The target is a bacterial HEPN domain-containing protein: MGVAEAMYEKGKYTYALFVGHLSLEKLLKALVVKTTQKHAPYTHSLPLLADKSGIQIPKKTIKSLARFMEFHFEARYPDEQQNFYKKCTKKFATKKLQEIREAFIWLKERL

The starting binder is a nanobody, numbered sequentially along its chain rather than by an antibody scheme: QVQLQESGGGLVQAGGSLRLSCAASGQYVYALDMGWFRQAPGKEREFVALIRSLDDSTYYADSVQGRFTISRDNAETTVYLQMNSLKPEDTAVYYCAASFSGSGPRPSGFDYWGQGTQVTVSS

In silico complex, binder last:
């Protein structure tokens, strides 16, 4: 989360959200390992990692994790990446980074 | 785990309509991207339609654009494929597919698959 906050302070909003999403991915992989005693799956999918973690996660948090997949830079569907760059204003990034921070704190308390 | 159950396949005359359903059961199924693939005898499995969990955006193969419509129920656990103006070349086994990953419209990007439902369009 520290790198995401630093990028936000520098006005690197798309990169801040990407790094914030990666922080959640790493945390969810750690939860999978803790609960299953097995390697986390090789995936970038936050909802899949949440499912594999075995912990009970509120619907609000799962929906947020699914929405954070938008911050991954790899193109999945036509115009998806371009649409993200267009809407990633300071206001959007401020709101989304706060949502990431809340999900991170909630998940970290269960590590 | 997530399980997918298709229904609604059958025999129909060219120009007719069918509506396929795919019910998802399991944990967090409301966060799945869901869609349809089809496979005709002797051919590779091809993308038909997809609905995104993020915003309900829809994507279609060129061959079905304007004739097929994908939709999701209010509970976000069942998707439908409304198939209109059916042609004999639409004859195939139709597979429901789902993914948490938001992968592209390739079969390798989907984690869960139904067993398939046969659609046969007679001339």
């Amino acid at each position: 989360m520290g790198v995401a906050e630093a990028m936000y302070e520098k006005g690197k909003y798309t990169y801040a959200l990407f790094v914030g999403h990666l922080s959640l991915e790493k945390l969810l992989k750690a939860l999978v390992v803790k609960t299953t005693q097995k390697h986390a799956p090789y995936t970038h999918s936050l909802p899949l990692l949440a499912d594999k973690s075995g912990i009970q996660i509120p619907k609000k948090t799962i929906k947020s994790l699914a929405r954070f997949m938008e911050f991954h830079f790899e193109a999945r569907y036509p115009d998806e990446q371009q649409n993200f760059y267009k809407k990633c204003t300071k206001k959007f990034a401020t709101k989304k980074l706060q949502e990431i921070r809340e999900a991170f704190i909630w998940l970290k308390e269960r590590l | 785990q997530v399980q997918l159950q298709e229904s609604g396949g059958g025999l129909v005359q060219a120009g007719g309509s069918l509506r396929l359903s795919c019910a998802a059961s399991g944990q967090y199924v409301y966060a799945l991207d869901m869609g349809w693939f089809r496979q005709a005898p002797g051919k590779e499995r091809e993308f038909v339609a997809l609905i995104r969990s993020l915003d309900d955006s829809t994507y279609y193969a060129d061959s079905v654009q304007g004739r097929f419509t994908i939709s999701r129920d209010n509970a976000e656990t069942t998707v439908y494929l409304q198939m209109n103006s059916l042609k004999p070349e639409d004859t195939a086994v139709y597979y429901c597919a789902a993914s948490f990953s938001g992968s592209g419209p390739r079969p390798s990007g989907f984690d869960y698959w139904g067993q398939g439902t046969q659609v046969t369009v007679s001339s």

The site is largely helical, with adjoining loops. At the outset, the binder's CDR1 lies against target D51, K59, I62 and K63. CDR2 meets target R67, Y77 and E80, while CDR3 reaches target S45, P47, L48 and Y77.

Every structure and binding effect described here is a computed prediction, not a measurement. Each candidate is made from the parent sequence, meaning the best design so far, and compared with it. Edits always name binder residues.

The first candidate pairs L50Y in CDR2 with G104W in CDR3, and predicted binding is reduced. In the parent, L50 rests against target Y77, and G104 grazes target R76 and Y77. The candidate has no reliable pose; two added rings may crowd this spot.

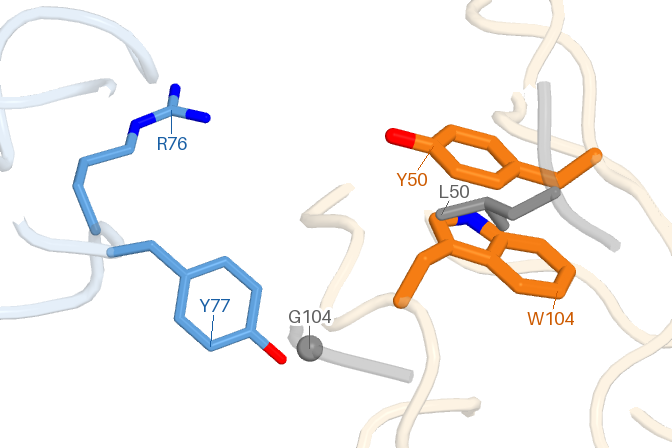
L50Y and G104W near target R76 and Y77, with old side chains gray, new ones orange and target residues blue. Here and below, any dashes link polar atoms that lie close in one sampled model; only those that persist from model to model count as bonds in the text.

With R52V and L54Q, both in CDR2, the nanobody is predicted to bind more weakly. R52 normally lies against target Y77 and forms a salt bridge with target E80, while L54 touches target R67 and E70. Valine cannot supply that charge and glutamine is more polar than leucine, though the pose is too uncertain to show which matters.

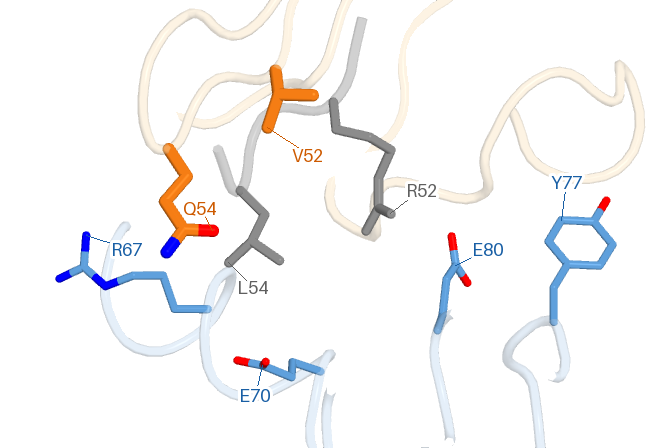
R52V and L54Q beside target R67, E70, Y77 and E80.

Y28L and Y30M together greatly reduce predicted binding. In the parent's CDR1, Y28 sits against target D51 and I62 and hydrogen-bonds to the backbone of target I55 and I57. Y30 covers target K59, I62 and K63. Neither replacement has a ring or a hydroxyl, and no dependable pose emerges.

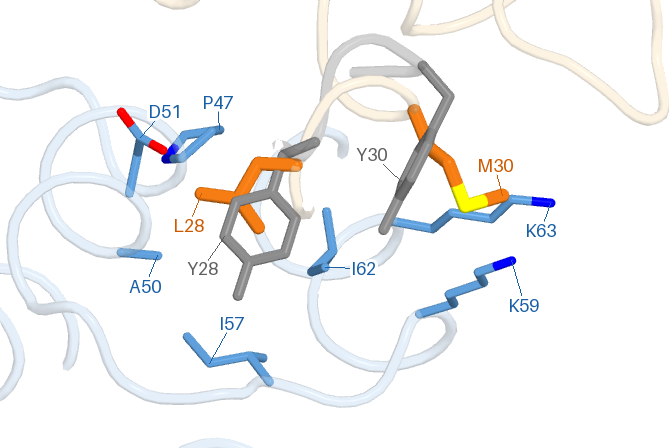
Y28L and Y30M among target D51, I57, K59, I62 and K63.

Next come Y30E and D33N, and predicted binding falls sharply. Glutamate might suit the target lysines beside Y30, but it offers less surface than the ring. D33, which only brushes target Y77, loses its charge. Without a trustworthy pose, the cause stays open.

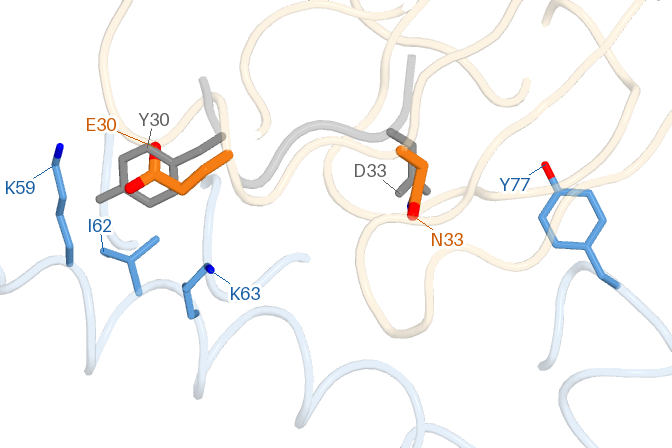
Y30E and D33N with target K59, I62, K63 and Y77.

Combining S101P and D111Q in CDR3 improves predicted binding. S101 makes little contact, whereas P101 nestles against target P47 and M69 and hydrogen-bonds through its backbone to target S45. Position 111 remains marginal, near target L48. Binder D33 gains a hydrogen bond to target Y77, while binder F100 and S103 lose backbone bonds. Proline may help by filling a nonpolar patch and stiffening the loop, but its share is not isolated. Both edits enter the parent sequence.

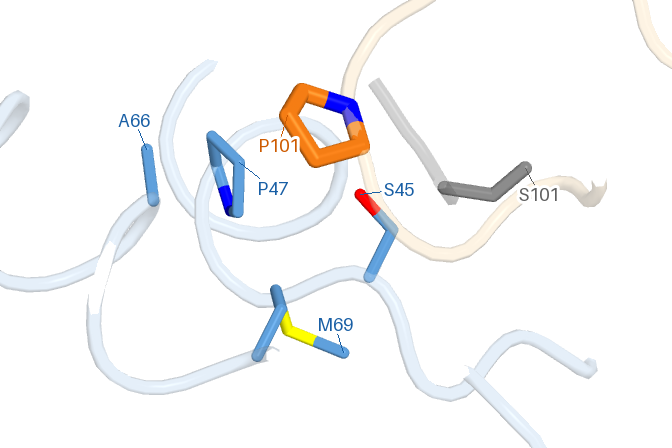
S101P beside target S45, P47, A66 and M69.

A candidate carrying Y30E and P105L is predicted to bind more weakly. E30 still touches target K59 and K63 but gives up target I62. In CDR3, L105 meets target Y77 just as proline does. Lost nonpolar contact or a looser loop could be responsible.

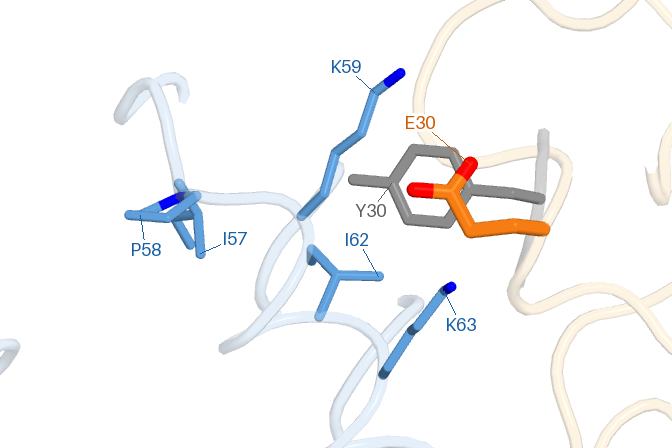
Y30E near target K59, I62 and K63.

For Y30F with P101N, predicted binding is much reduced, and the pose is unresolved. Phenylalanine keeps the ring at 30 and drops only the hydroxyl. Asparagine replaces the rigid proline beside target P47 and M69 with a flexible, polar residue. That is the larger chemical change, though either may contribute.

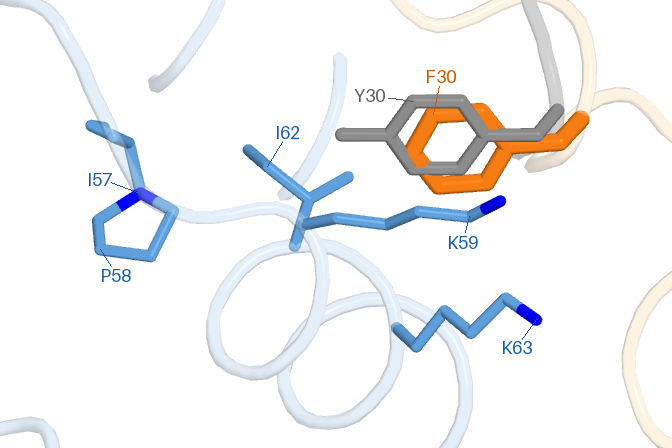
Y30F alongside target K59, I62 and K63.

Y30E and A31V, neighbors in CDR1, improve predicted binding. E30 hardly engages the target, but V31 fits against target I62, K63 and A66, a surface that alanine scarcely reaches. Binder Y28 gains contact with target I57. This comes despite lost polar contacts, including the salt bridge from framework E76 to target K63. Since Y30E also appears in two candidates predicted to be weaker, valine's nonpolar fit is the likelier benefit. Both edits are carried forward.

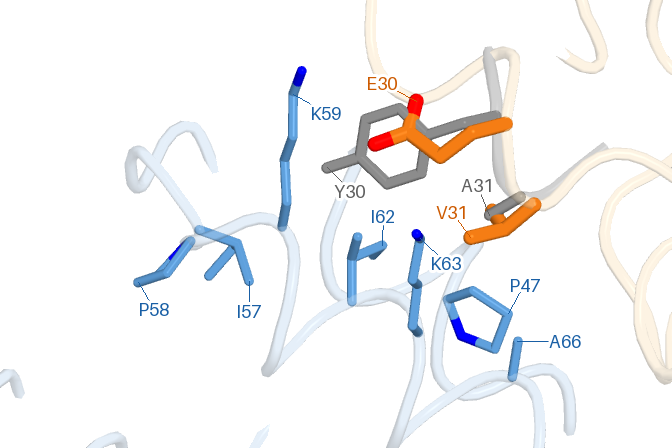
Y30E and A31V against target K59, I62, K63 and A66.

Putting F100Y and S103M into CDR3 reduces predicted binding considerably. Y100 keeps phenylalanine's contacts with target P47, L48 and D51 and adds a hydrogen bond to the aspartate. M103 presses against target S45 and L48. Elsewhere, binder Y28 loses its side-on contact with target I57, and binder Q111 leaves target L48. The local gains do not explain the outcome, so added contacts alone are a poor guide.

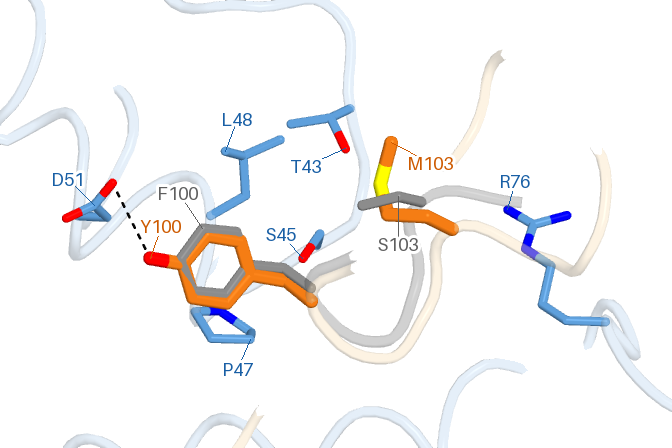
F100Y and S103M near target S45, P47, L48 and D51.

With D55S in CDR2 and S99E in CDR3, the candidate is predicted to bind more tightly. The hydrogen bond from S99 to target R76 becomes a salt bridge, and binder G102 gains a backbone-to-backbone bond with target S45. S55 just reaches target E80, where aspartate has no lasting contact. Pairing an acid with arginine and removing one near glutamate could both help. The parent sequence takes both edits.

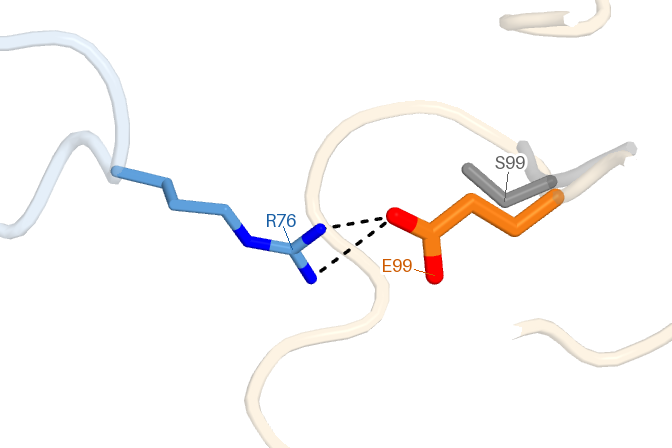
S99E next to target R76.

V31I plus R52Y gives much weaker predicted binding. The larger I31 touches target P47 in place of target I62. Y52 keeps contact with target Y77 but cannot form the salt bridge to target E80. Binder G102 and G104 also lose backbone bonds, suggesting that the disturbance spreads into CDR3.

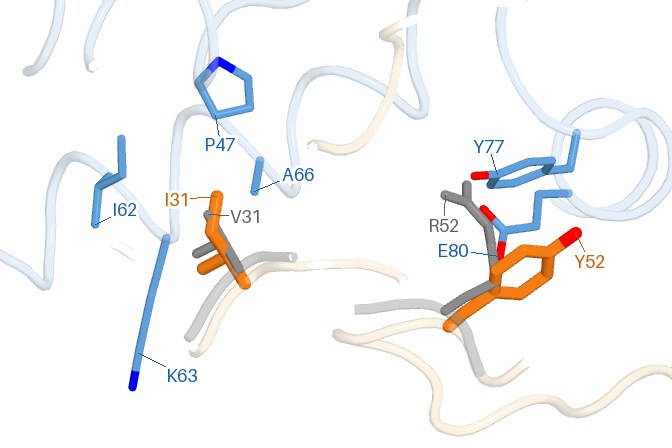
V31I and R52Y with target P47, I62, Y77 and E80.

Introducing Y28E and L54D leaves predicted binding greatly reduced, with no credible pose. E28 would bring negative charge toward target D51 while removing the ring from target I57 and I62. D54 could in principle pair with target R67, but it sacrifices leucine's nonpolar contact with target A66.

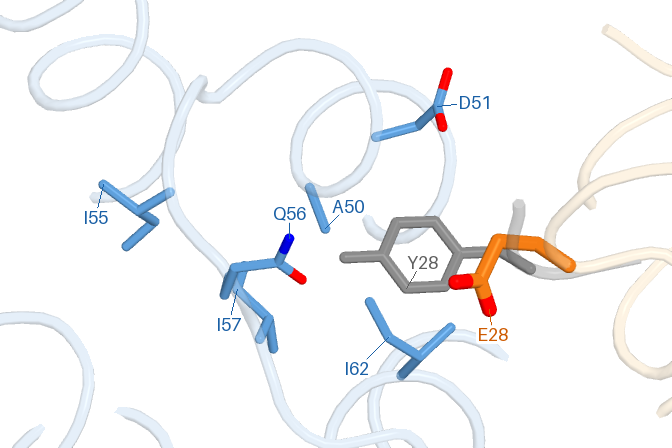
Y28E among target D51, I55, I57 and I62.

The candidate with Y28M and S103A is predicted to bind far more weakly. M28 lies against target P47, A50, D51 and I62, but cannot reproduce tyrosine's hydrogen bond to the backbone of target I57. Position 103 stays peripheral, although binder G104 loses its bond to target R76. Nonpolar bulk alone seems insufficient at 28.

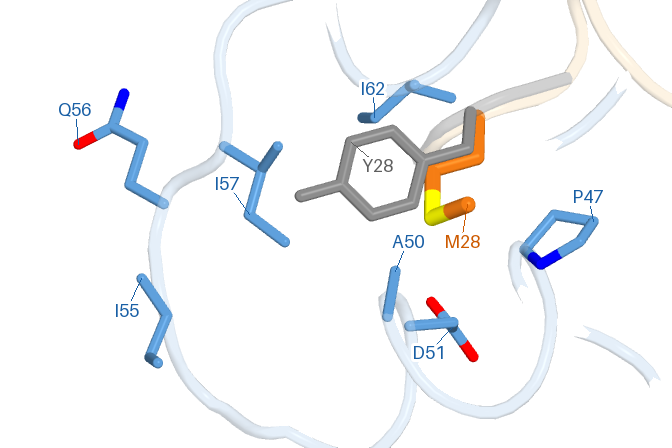
Y28M near target P47, A50, D51, I57 and I62.

Y28F together with F100Q causes a large drop in predicted binding. F28 lacks the hydroxyl for bonding to the target backbone, and Q100 puts a polar amide where a ring covers target P47 and L48. The pose is uncertain, so the two losses cannot be separated.

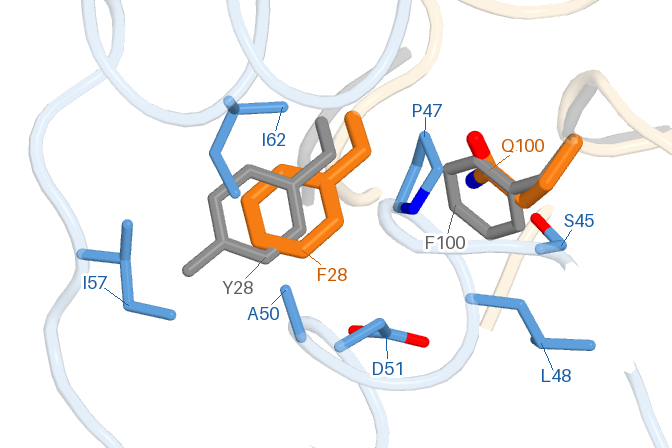
Y28F and F100Q with target P47, L48, D51, I57 and I62.

When R52G accompanies P101S, predicted binding is reduced. S101 preserves proline's backbone bond to target S45 and its contact with target M69. G52 has no side chain to reach target Y77 or E80, which makes the missing arginine the more visible loss. Binder G104 also releases target R76.

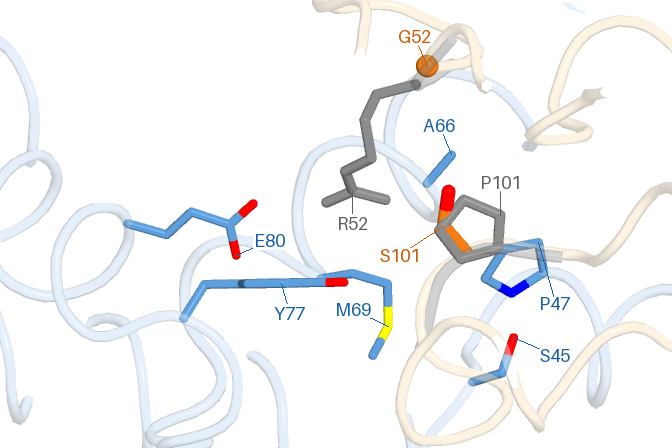
R52G and P101S near target S45, M69, Y77 and E80.

E30W and R52H yield a candidate predicted to bind more weakly. W30 leans on target K59 and K63, and framework E76 regains its salt bridge to that second lysine. However, the shorter, mostly neutral H52 leaves target Y77 and only skims target E80. The gains apparently fail to make up for this.

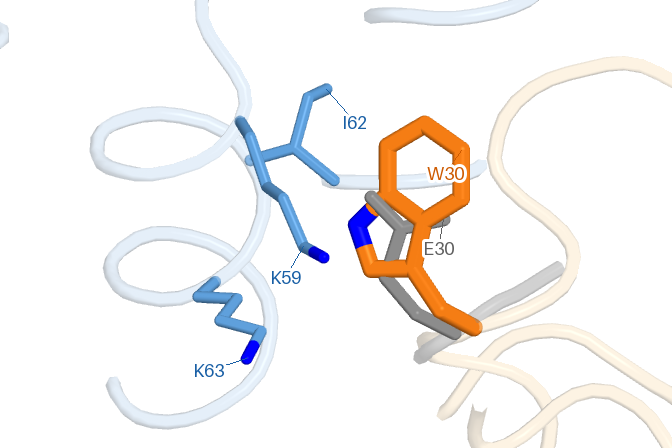
E30W beside target K59, I62 and K63.

Pairing V31L with G102H reduces predicted binding markedly. L31 keeps target I62 and K63 but loses target A66. H102 touches target S45 and hydrogen-bonds to target R76, yet glycine's backbone-to-backbone bond with the serine disappears. Both positions may need a small residue to sit close to the target.

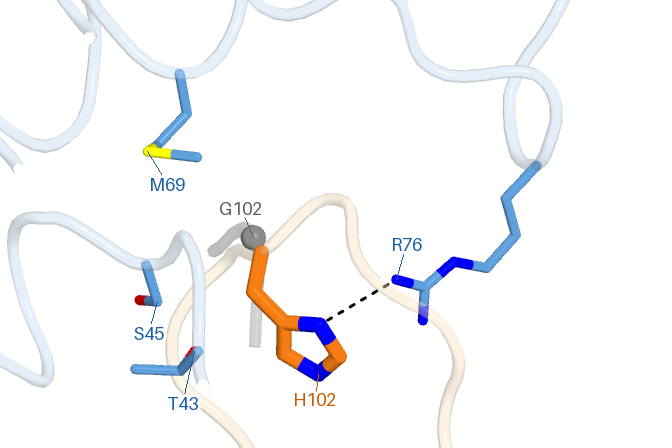
G102H near target T43, S45, M69 and R76.

With P101Y and R106I in CDR3, predicted binding is improved. Y101 keeps the backbone bond to target S45 and extends its contact from target M69 to target R76 and Y77. I106 settles against target R76, where arginine makes no stable contact and may be repelled. Binder F100 and G102 add backbone hydrogen bonds along target T43, H44 and S45, suggesting a better-seated loop. Both edits join the parent sequence.

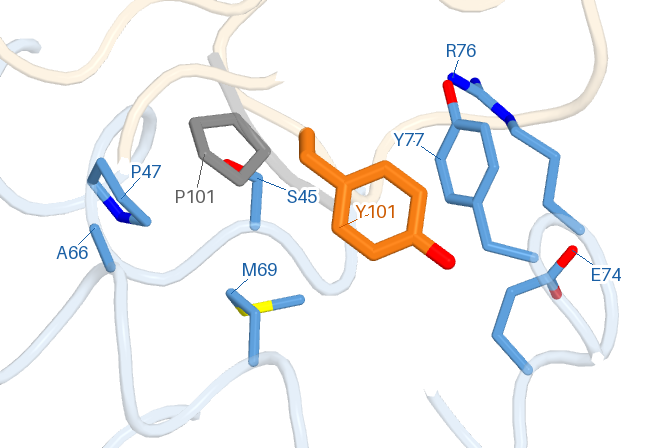
P101Y among target S45, M69, R76 and Y77.

L50G and R52F in CDR2 are predicted to weaken binding greatly. G50 abandons target Y77, and F52 touches that ring but forfeits the salt bridge to target E80. Binder F100 and G102 lose backbone bonds too, so CDR2 may help hold CDR3 in place.

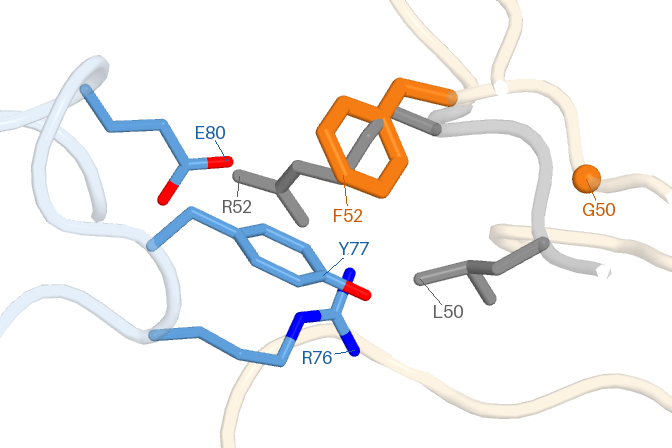
L50G and R52F beside target R76, Y77 and E80.

The best design carries Y30E, A31V, D55S, S99E, S101Y, R106I and D111Q. It has a confidently modelled interface and is predicted to bind far more tightly than the starting nanobody: QVQLQESGGGLVQAGGSLRLSCAASGQYVEVLDMGWFRQAPGKEREFVALIRSLSDSTYYADSVQGRFTISRDNAETTVYLQMNSLKPEDTAVYYCAAEFYGSGPIPSGFQYWGQGTQVTVSS

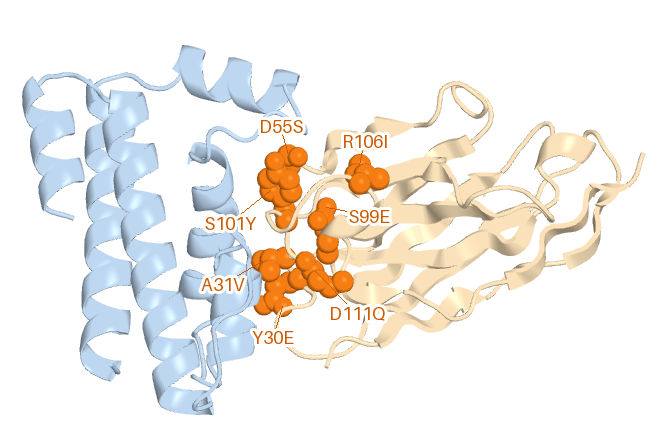
The final complex, with the target pale blue, the binder pale orange and side chains that differ from the start as orange spheres.

Because the edits come in pairs, what this target wants at any one position is an inference. In CDR1, the predictions favor tyrosine at 28, with its ring against target I62 and its hydroxyl available to the target backbone, and a compact valine at 31 against target I62, K63 and A66. Position 30 can do without its ring when V31 is present. In CDR2, they favor leucines at 50 and 54, serine at 55, and arginine at 52 to span target Y77 and E80.

In CDR3, they favor glutamate at 99 and isoleucine at 106 around target R76, phenylalanine at 100 over target P47 and L48, and tyrosine at 101 reaching target M69, R76 and Y77. Glycine at 102 appears to let the backbone pair with target H44 and S45. The predictions argue against replacing binder Y28 or R52, going beyond valine at 31, or adding bulk at 102 to 104, even where a larger side chain offers new contacts.